# Antibody Fv variants against a GIY-YIG domain-containing protein

The target is a GIY-YIG domain-containing protein from Alphaproteobacteria.

Target sequence: MRTFEPTVYVLASHYRGRLYTGVTSDLMARIYQHRDETMQGYTSRRDIKRLVWFETHDDIEVAIAREKTIKRWPRQWKFNVIEEANPDWLDLAEPLGFPPLK

Starting Fv, numbered sequentially along each chain: VH: EVQLVQSGAEVKKPGASVKVSCKASGYTFTSYYMHWVRQAPGQGLEWIGGIWPLLGTPFYRRKFQGRVTMTADTSTSTVYMELSSLRSEDTAVYYCARSVQLFFLFFYWGQGTLVTVSS VL: DVQVTQSPSSLSASVGDRVTITCRSSESLYEKYPSNFLSWYLHKPGKAPQLLIYEASKRASGVPDRFSGSGSGTDFTLTISSLQPEDFATYYCQQSLGRVVTFGQGTKVEIK

The predicted pose of the binder on its target:
Amino acid sequence: MRTFEPTVYVLASHYRGRLYTGVTSDLMARIYQHRDETMQGYTSRRDIKRLVWFETHDDIEVAIAREKTIKRWPRQWKFNVIEEANPDWLDLAEPLGFPPLK
Amino acid sequence: EVQLVQSGAEVKKPGASVKVSCKASGYTFTSYYMHWVRQAPGQGLEWIGGIWPLLGTPFYRRKFQGRVTMTADTSTSTVYMELSSLRSEDTAVYYCARSVQLFFLFFYWGQGTLVTVSS
Amino acid sequence: DVQVTQSPSSLSASVGDRVTITCRSSESLYEKYPSNFLSWYLHKPGKAPQLLIYEASKRASGVPDRFSGSGSGTDFTLTISSLQPEDFATYYCQQSLGRVVTFGQGTKVEIK
């Protein structure tokens, strides 16, 4: 793969709703998987599909460690991080080229 | 490899405006923030502001609000900073720098653009 | 805005010396998040700044072991354990919180 853009990301069900923290080497493919419901899991059962925050790193091991740290954060710290960059909790997948969620 | 290439040096008169560009390559342009930092002769580093190209939303240091405009062109992977109502104190080398989200770390920098404001 | 103040403003040292630079923040940087958002940069004339230390104590990729950072809350320190010829430069601390970036005024390290 030409690009190695390890990314920590957060999905939400809605404004300040249920959150899912993940890490991936390919954000576009991972967002597609979450939206397509080809994998049965926590996010698809709770409609946790809106991409509300992400952080791209140069090193996969750094990203994995970062993801583990963020998973342990209280909800309020996750809200703070999301809202600093994305105060309206917009679905960031749309400017990345995905269609709007239903 | 990540590269940030800035436009060339500028000479301006007081009261004019200057627009500096920063063309990015080697990474996904919309996944990172781009910032502008300047250094006047004999002075320290001064952060001006930044922009997230994904949303096109800039954020500025309060001192520069009203005089600075930052924009991003995703089709050319280029960020622009325009500073208006120039004064001699705005003479500086202007750098673009890439960061990740809220915890702004500037690992990659452009080569710098000298802007000289003189009468 | 959070202010960060470096000490000293300049110093003279010889190759091999241990150098310590301090940075004091006007507010605790640990307040909204569990990490310290203080970084240290090296800057030489005609070159872009170089990141040395992030999150108070983490060394950036490619930075020699002689550079170390410590501190939390409001008081932070950059230490160069044995100064080398290439280390004569100006050093800046930098904080970022709430989408505001502030650099210290700089510490110029000069050859004695």
């Amino acid at each position: 793969m030409r690009t190695f853009e390890p990314t920590v990301y957060v999905l939400a069900s809605h404004y300040r709703g249920r959150l899912y923290t993940g890490v991936t080497s390919d954000l576009m493919a991972r967002i597609y998987q979450h939206r397509d419901e080809t994998m049965q899991g926590y996010t698809s059962r709770r409609d946790i599909k809106r991409l509300v925050w992400f952080e791209t790193h140069d090193d996969i091991e750094v990203a994995i460690a970062r993801e583990k740290t963020i998973k342990r954060w209280p909800r309020q710290w996750k809200f703070n991080v999301i809202e600093e960059a994305n105060p309206d909790w917009l679905d960031l997948a749309e400017p990345l080229g995905f269609p709007p969620l239903k | 490899e990540v590269q940030l290439v800035q436009s060339g040096a500028e000479v301006k008169k007081p009261g004019a405006s200057v627009k500096v560009s920063c063309k990015a390559s080697g990474y996904t342009f919309t996944s990172y923030y781009m910032h502008w930092v300047r250094q006047a002769p004999g002075q320290g580093l001064e952060w001006i502001g930044g922009i997230w190209p994904l949303l096109g939303t800039p954020f500025y240091r309060r001192k520069f609000q009203g005089r600075v405009t930052m924009t991003a062109d995703t089709s050319t992977s280029t960020v622009y900073m325009e500073l208006s109502s120039l004064r001699s104190e705005d003479t500086a080398v202007y750098y673009c720098a890439r960061s990740v989200q809220l915890f702004f770390l500037f690992f990659y920098w452009g080569q710098g653009t000298l802007v000289t404001v003189s009468s | 805005d959070v202010q960060v103040t470096q000490s000293p403003s300049s110093l003279s040292a010889s190759v091999g010396d241990r150098v310590t630079i301090t940075c004091r923040s006007s507010e605790s940087l640990y307040e909204k998040y569990p990490s310290n958002f203080l970084s240290w940069y090296l800057h030489k004339p005609g070159k872009a700044p170089q990141l040395l230390i992030y999150e108070a104590s983490k060394r950036a990729s490619g930075v020699p072991d002689r550079f170390s950072g410590s501190g939390s809350g409001t008081d932070f320190t950059l230490t160069i354990s044995s100064l080398q010829p290439e280390d004569f430069a100006t050093y800046y601390c930098q904080q970022s919180l709430g989408r505001v970036v502030t650099f210290g005024q700089g510490t110029k390290v000069e050859i004695k």

All structures and binding outcomes here are computed predictions, and none comes from an experiment.

## 1. VH F103P + VL P34Y

Q: What happens when CDR-H3 gains a proline and CDR-L1 loses one?

A: VH F103P + VL P34Y is predicted to be very damaging relative to the start, which remains the running best. Originally, VH Phe103 rests against target Arg66, and VL Pro34 against target Trp73 and Trp77. The candidate has no reliable modelled placement, so its new contacts are unknown.

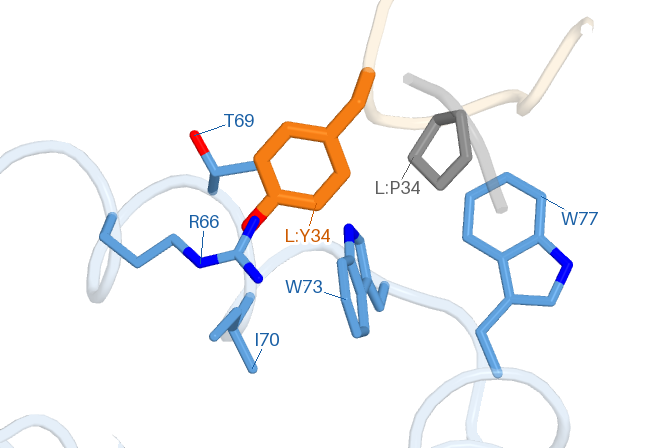
VL P34Y overlaid on the starting pose, with the old side chain gray, the new one orange, and target residues including Trp73 and Trp77 blue. Each close-up shows one of several predicted models, with close polar atoms joined by dashes; the text counts only contacts that most of the models share.

## 2. VL P34Y + VL R99G

Q: How does the same tyrosine fare alongside a glycine in CDR-L3?

A: VL P34Y + VL R99G is less likely to bind, by the model. VL Arg99 lies against target Glu84, in a helix, and hydrogen-bonds to its backbone. Glycine has no side chain to do this, though the uncertain pose leaves either mutation a possible cause.

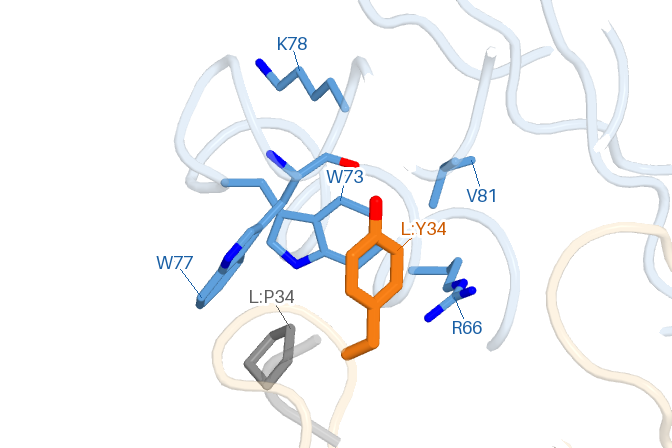
VL P34Y overlaid on the starting pose, near target Trp73, Trp77 and Val81.

## 3. VH R98T

Q: Can threonine replace the arginine at the base of CDR-H3?

A: VH R98T is predicted to be damaging. VH Arg98 forms a salt bridge with Asp58 in a target loop. No dependable complex emerges, but threonine is short and neutral, so losing the charge pair is the likely cost.

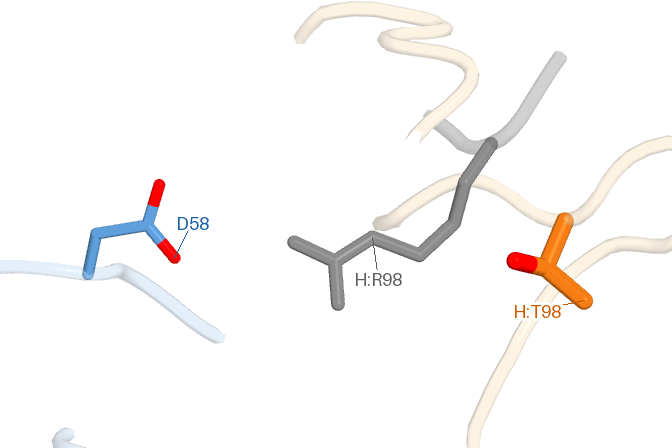
VH R98T beside target Asp58.

## 4. VH L55P + VL P34L

Q: What if CDR-H2 and CDR-L1 exchange leucine and proline?

A: By the model, VH L55P + VL P34L is far less likely to bind. VH Leu55 makes a hydrophobic contact with target Leu92, while VL Pro34 meets the target's Trp73 and Trp77. Both mutations alter backbone freedom and might reshape their loops, although the new arrangement is unresolved.

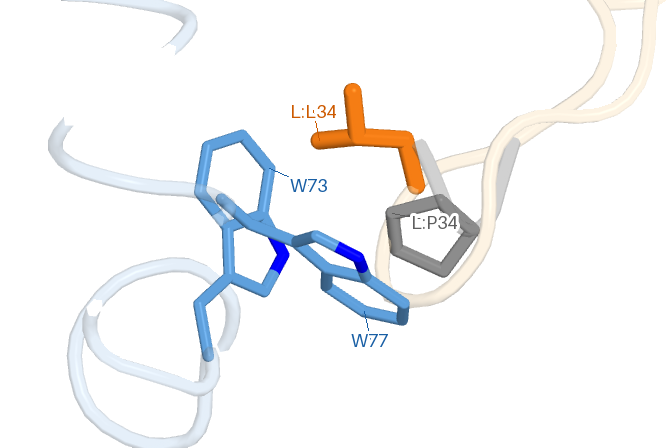
VL P34L overlaid on the starting pose, near target Trp73 and Trp77.

## 5. VL G98S

Q: What does a small side chain do at this CDR-L3 glycine?

A: The prediction for VL G98S is damaging. VL Gly98 only grazes target Glu84, and the candidate cannot be placed with confidence, so contacts do not explain the result. The loop may need glycine's compactness or its unusual backbone angles.

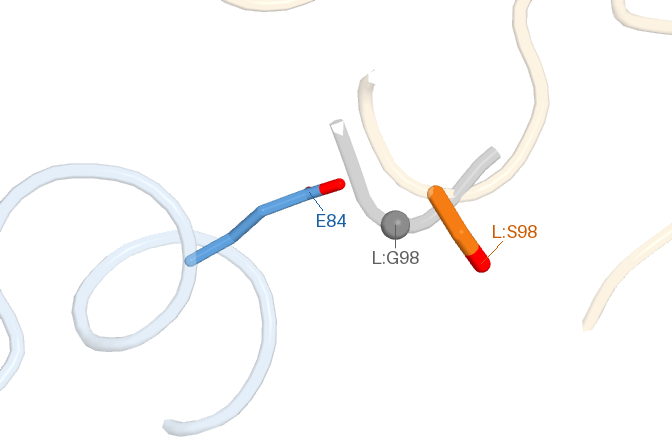
VL G98S beside target Glu84.

## 6. VH Y32V + VH L54I

Q: How do beta-branched residues fare in CDR-H1 and CDR-H2?

A: VH Y32V + VH L54I makes binding less likely in the model. VH Tyr32 leans on Thr56 in a target strand, and VH Leu54 nestles among target Phe54, Leu92, Pro95 and Leu96. Valine's shorter reach or isoleucine's different shape could loosen this packing, but there is no trustworthy pose to check.

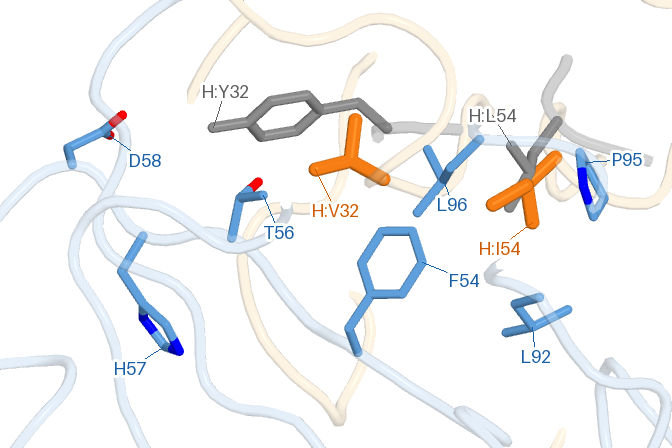
VH Y32V + VH L54I with target Phe54, Thr56, Leu92, Pro95 and Leu96.

## 7. VH W52Y + VL K32S

Q: What follows from a smaller aromatic in CDR-H2 and a serine in CDR-L1?

A: VH W52Y + VL K32S is predicted to be damaging. VH Trp52 covers target Phe54 and Leu92, and the backbone of VL Lys32 hydrogen-bonds to target Trp77. Tyrosine may bury less of the hydrophobic patch, though the new geometry is uncertain and the serine could also contribute.

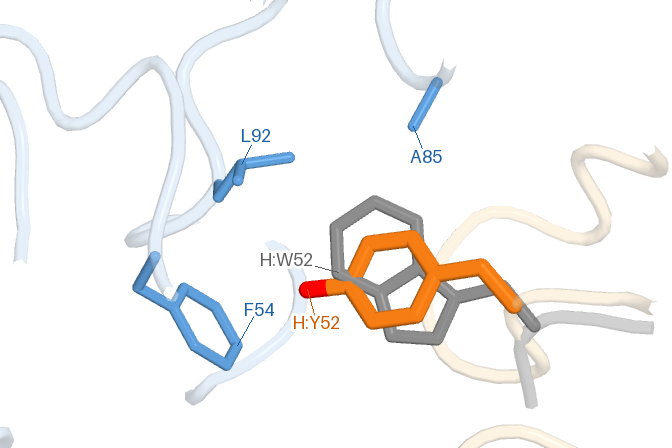
VH W52Y with target Phe54, Ala85 and Leu92.

## 8. VL R99H

Q: Can histidine stand in for the CDR-L3 arginine?

A: With VL R99H, the Fv is less likely to bind, by the model. Its placement is unclear, but the shorter, mostly neutral histidine probably cannot reproduce arginine's packing and hydrogen bond at target Glu84. The glycine in candidate 2 fits the same reading.

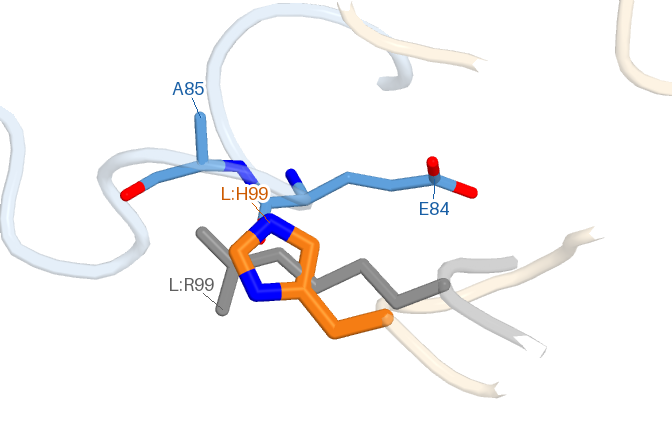
VL R99H beside target Glu84 and Ala85.

## 9. VH Q101A + VL K32S

Q: What happens when two long polar side chains are shortened?

A: VH Q101A + VL K32S is predicted to be severely damaging. In CDR-H3, VH Gln101 hydrogen-bonds to the strand backbone at target Phe54, which alanine's methyl group cannot do. Candidate 7 shares the serine and suffers less, which points toward the glutamine without isolating it. Neither candidate has a settled pose.

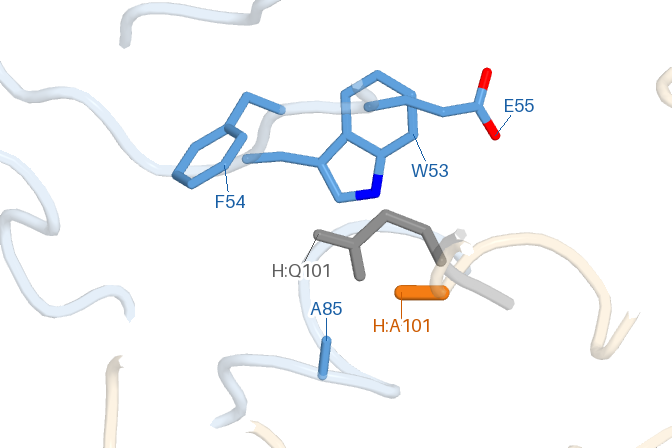
VH Q101A overlaid on the starting pose, near target Trp53, Phe54 and Glu55.

## 10. VH V100Q + VL S35I

Q: What if CDR-H3 becomes more polar and CDR-L1 more hydrophobic?

A: VH V100Q + VL S35I is predicted to be advantageous and becomes the running best. VH Gln100 keeps valine's contact with target Glu55 and adds hydrogen bonds to target His57 and the Thr56 backbone. VL Ser35 has no steady partner, whereas isoleucine reaches target Trp73, as VL Tyr33 now does too. An amide suits polar backbone and a hydrocarbon suits an aromatic ring, so either mutation could supply the gain.

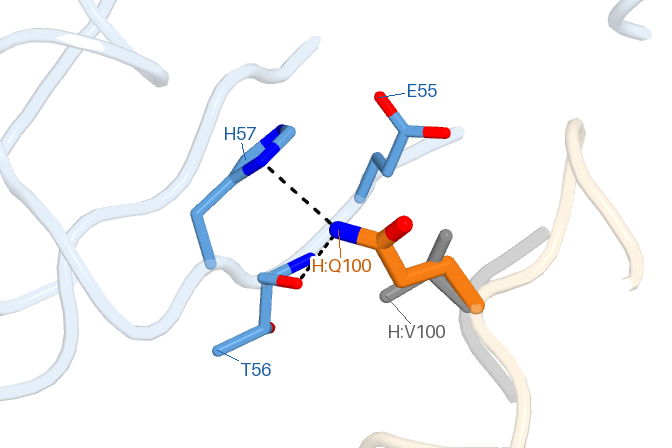
VH V100Q with target Glu55, Thr56 and His57.

## 11. VH Q101P + VL E55Q

Q: How does the new running best take a CDR-H3 proline and a neutral amide in CDR-L2?

A: The model finds VH Q101P + VL E55Q far less likely to bind. Proline lacks the amide that bonds to target Phe54, and neutralizing VL Glu55 rules out its salt bridge with target Arg66. Both losses may matter, though no firm structure confirms this.

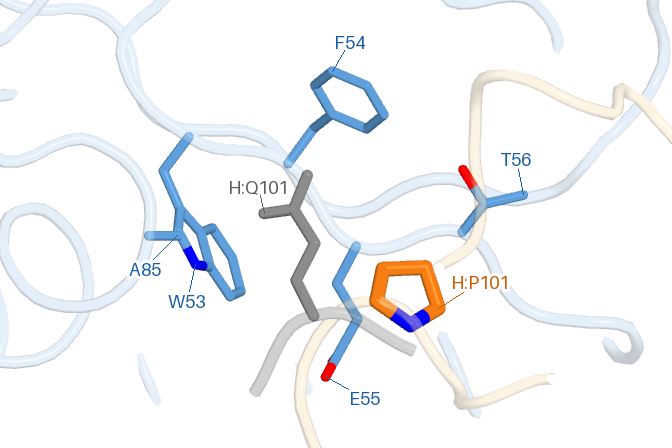
VH Q101P overlaid on the running best's pose, near target Trp53 to Thr56.

## 12. VH Q101M + VL R99I

Q: Do nonpolar side chains suit these two CDR3 positions?

A: VH Q101M + VL R99I is predicted to be highly damaging. The replaced residues hydrogen-bond to the target backbone at Phe54 and Glu84. The pose is undetermined, but methionine and isoleucine offer bulk without comparable hydrogen bonding, which probably leaves those backbone groups unpartnered.

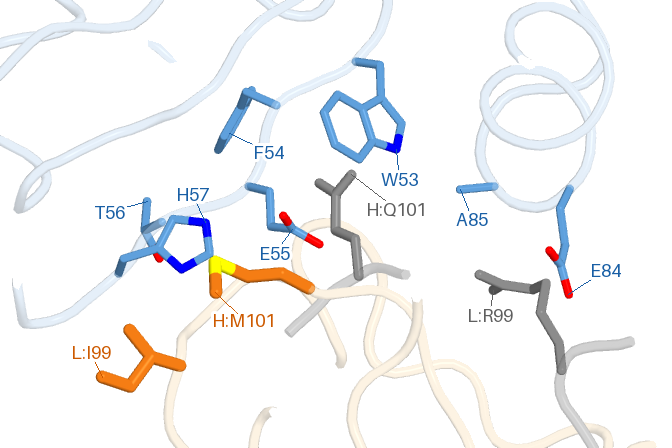
VH Q101M + VL R99I with target Phe54, Glu55, Glu84 and Ala85.

## 13. VH Q100L + VH Q101F

Q: What if both neighboring CDR-H3 glutamines turn hydrophobic?

A: Binding is much less likely for VH Q100L + VH Q101F, by the model. Neither new side chain can make the glutamines' hydrogen bonds to target Phe54, Thr56 and His57. This stretch seems to prefer polar partners, although the candidate's own contacts cannot be assigned.

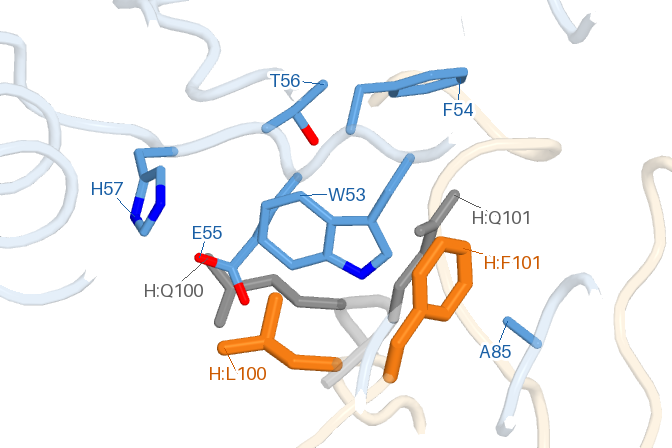
VH Q100L + VH Q101F along target Trp53 to His57.

## 14. VH S31F

Q: What does an aromatic ring do in place of a CDR-H1 serine?

A: VH S31F is predicted to be strongly advantageous and is carried forward. Serine only brushes target Glu5, Phe54 and Thr56, while phenylalanine fits against target Leu27, Phe54, Thr56 and Leu96. The ring appears to fill a largely hydrophobic space between strand and helices. Elsewhere, VL Tyr33 gains contact with target Trp77 and a hydrogen bond to the Val81 backbone, and VL Arg99 meets target Ala85.

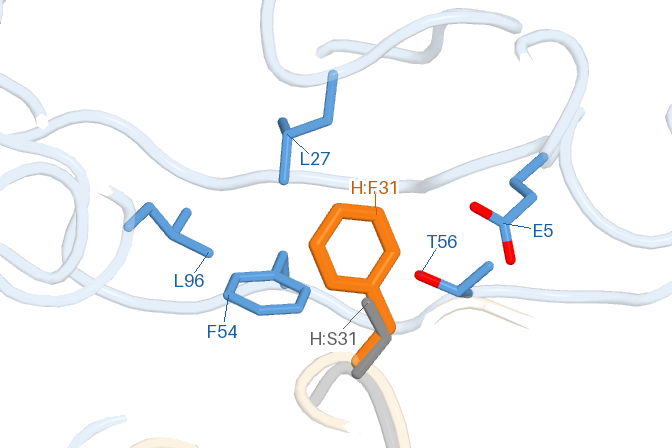
VH S31F with target Leu27, Phe54, Thr56 and Leu96.

## 15. VH F31L

Q: Can leucine do the same job?

A: VH F31L is far less likely to bind than the running best, by the model. Leucine retains target Phe54 and Thr56 but misses Leu27 and Leu96. VH Gln101 also loses its hydrogen bond to target Phe54, although VH Leu102 picks up target Trp53. The site apparently needs the ring's reach and shape as well as hydrophobicity.

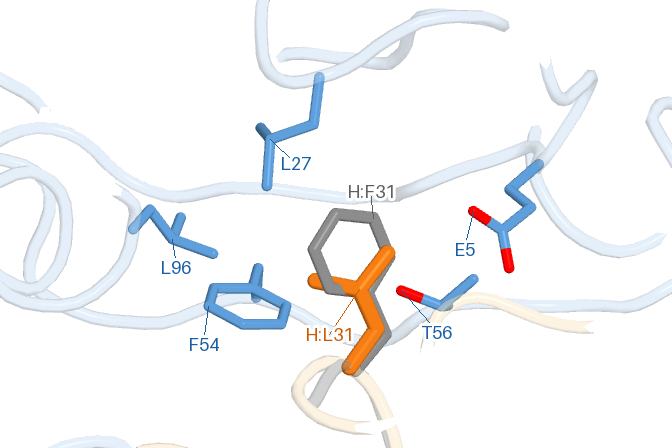
VH F31L with target Leu27, Phe54, Thr56 and Leu96.

## 16. VH T30W + VH Q101V

Q: How does a larger CDR-H1 residue combine with a smaller one in CDR-H3?

A: The prediction for VH T30W + VH Q101V is very damaging. Despite its size, tryptophan only skims target Phe54 and Leu96, as threonine does. Valine gives up the hydrogen bond to target Phe54 and hardly engages the strand. That loss is a plausible cause, even though VH Phe103 gains contact with target Glu55.

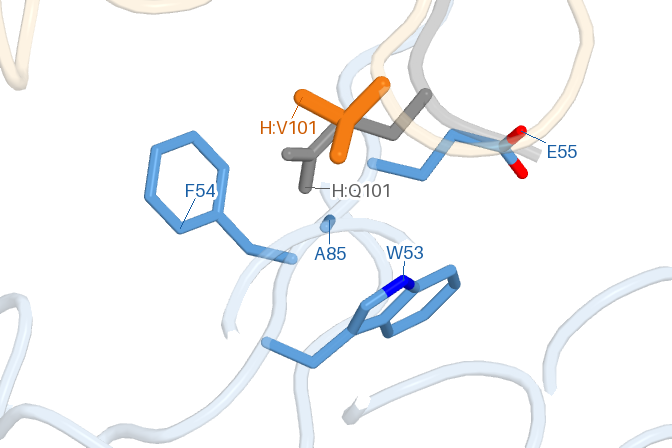
VH Q101V with target Trp53, Phe54, Glu55 and Ala85.

## 17. VH T28V + VH Y108W

Q: What happens when CDR-H1 and CDR-H3 each give up a hydroxyl?

A: VH T28V + VH Y108W is predicted to be strongly damaging. VH Thr28 hydrogen-bonds to target Glu5 through both backbone and side chain. Valine touches that glutamate but keeps only the backbone bond, while either aromatic at VH 108 scarcely reaches target Asp58. VL Lys32 and Tyr33 also lose packing against target Asn80 and Trp77, respectively. The threonine hydroxyl may matter, but it is not tested alone.

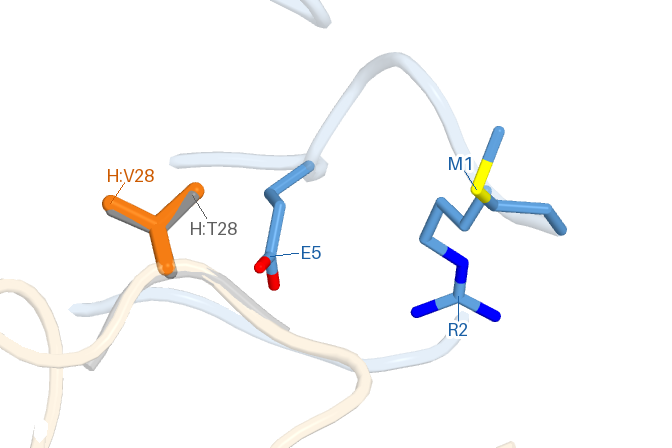
VH T28V with target Met1, Arg2 and Glu5.

## 18. VH F103T + VL P34G

Q: What do smaller residues do at the positions changed in candidate 1?

A: VH F103T + VL P34G is more likely to bind, by the model, and becomes the running best. By this stage VH Phe103 only grazes target Glu55, whereas Thr103 hydrogen-bonds to it through its own backbone. VL Gly34 gives up proline's packing against target Trp73 and Trp77.

Neighboring contacts shift too. VH Leu102 trades target Val81 for Arg66 and Trp73, the VL Tyr33 backbone bonds to target Trp73, and VL Lys32 releases target Trp77 and Asn80. The smaller residues may let the loops resettle, though their separate contributions are unknown.

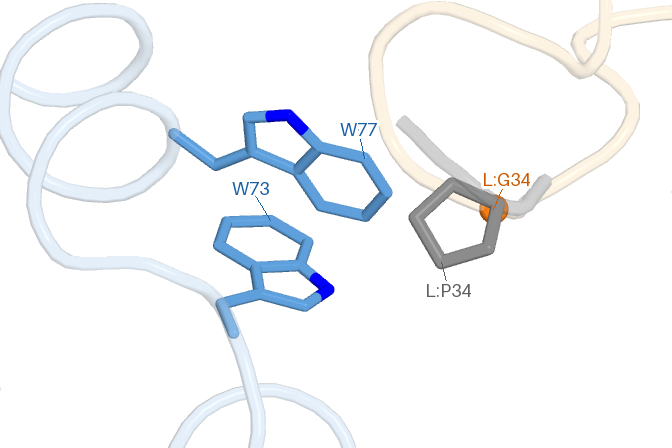
VL P34G beside target Trp73 and Trp77.

## What the predictions favor

Candidate 18 is the overall best and is far more likely to bind than the start, by the model. It carries VH S31F + V100Q + F103T and VL P34G + S35I.

Final Fv: VH: EVQLVQSGAEVKKPGASVKVSCKASGYTFTFYYMHWVRQAPGQGLEWIGGIWPLLGTPFYRRKFQGRVTMTADTSTSTVYMELSSLRSEDTAVYYCARSQQLTFLFFYWGQGTLVTVSS VL: DVQVTQSPSSLSASVGDRVTITCRSSESLYEKYGINFLSWYLHKPGKAPQLLIYEASKRASGVPDRFSGSGSGTDFTLTISSLQPEDFATYYCQQSLGRVVTFGQGTKVEIK

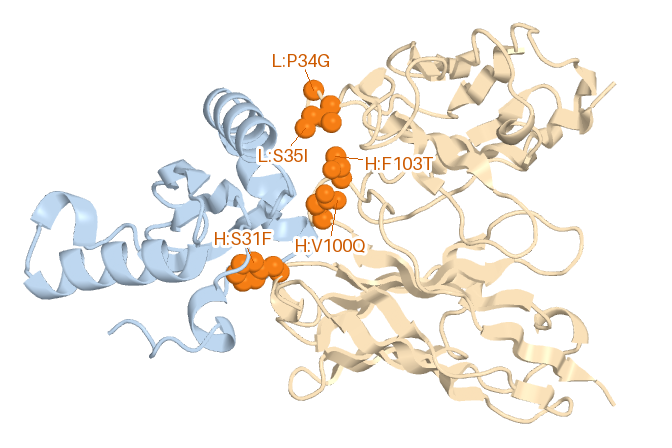
The final complex, with the target pale blue, the binder pale orange and side chains that differ from the start as orange spheres.

The predictions favor close hydrophobic coverage of target Leu27, Phe54, Leu92, Pro95 and Leu96. VH Phe31 has the clearest support, with VH Trp52, Leu54 and Leu55 completing the patch and VH Tyr32 covering target Thr56.

Along the target strand, they favor polar residues: VH Gln100, Gln101 and Thr103. In the final model, both glutamines lie against target Glu55 without their earlier hydrogen bonds, while the backbones of VH Leu102 and Thr103 bond to it.

They also favor complementary partners for the target's charges: VH Arg98 for Asp58, VL Glu55 for Arg66, VL Lys32 and Arg99 for Glu84, and the VH Thr28 hydroxyl for Glu5. In CDR-L1, aromatic VL Tyr33 spans target Trp73 and the adjoining helix, beside a small VL Gly34 and a hydrophobic VL Ile35 that ends up against target Arg66.

Single mutations argue against leucine at VH 31, threonine at VH 98, serine at VL 98 and histidine at VL 99. On the weaker evidence of paired mutations, the predictions also disfavor nonpolar residues at VH 101, bulky ones at VL 34 and new prolines in the VH loops.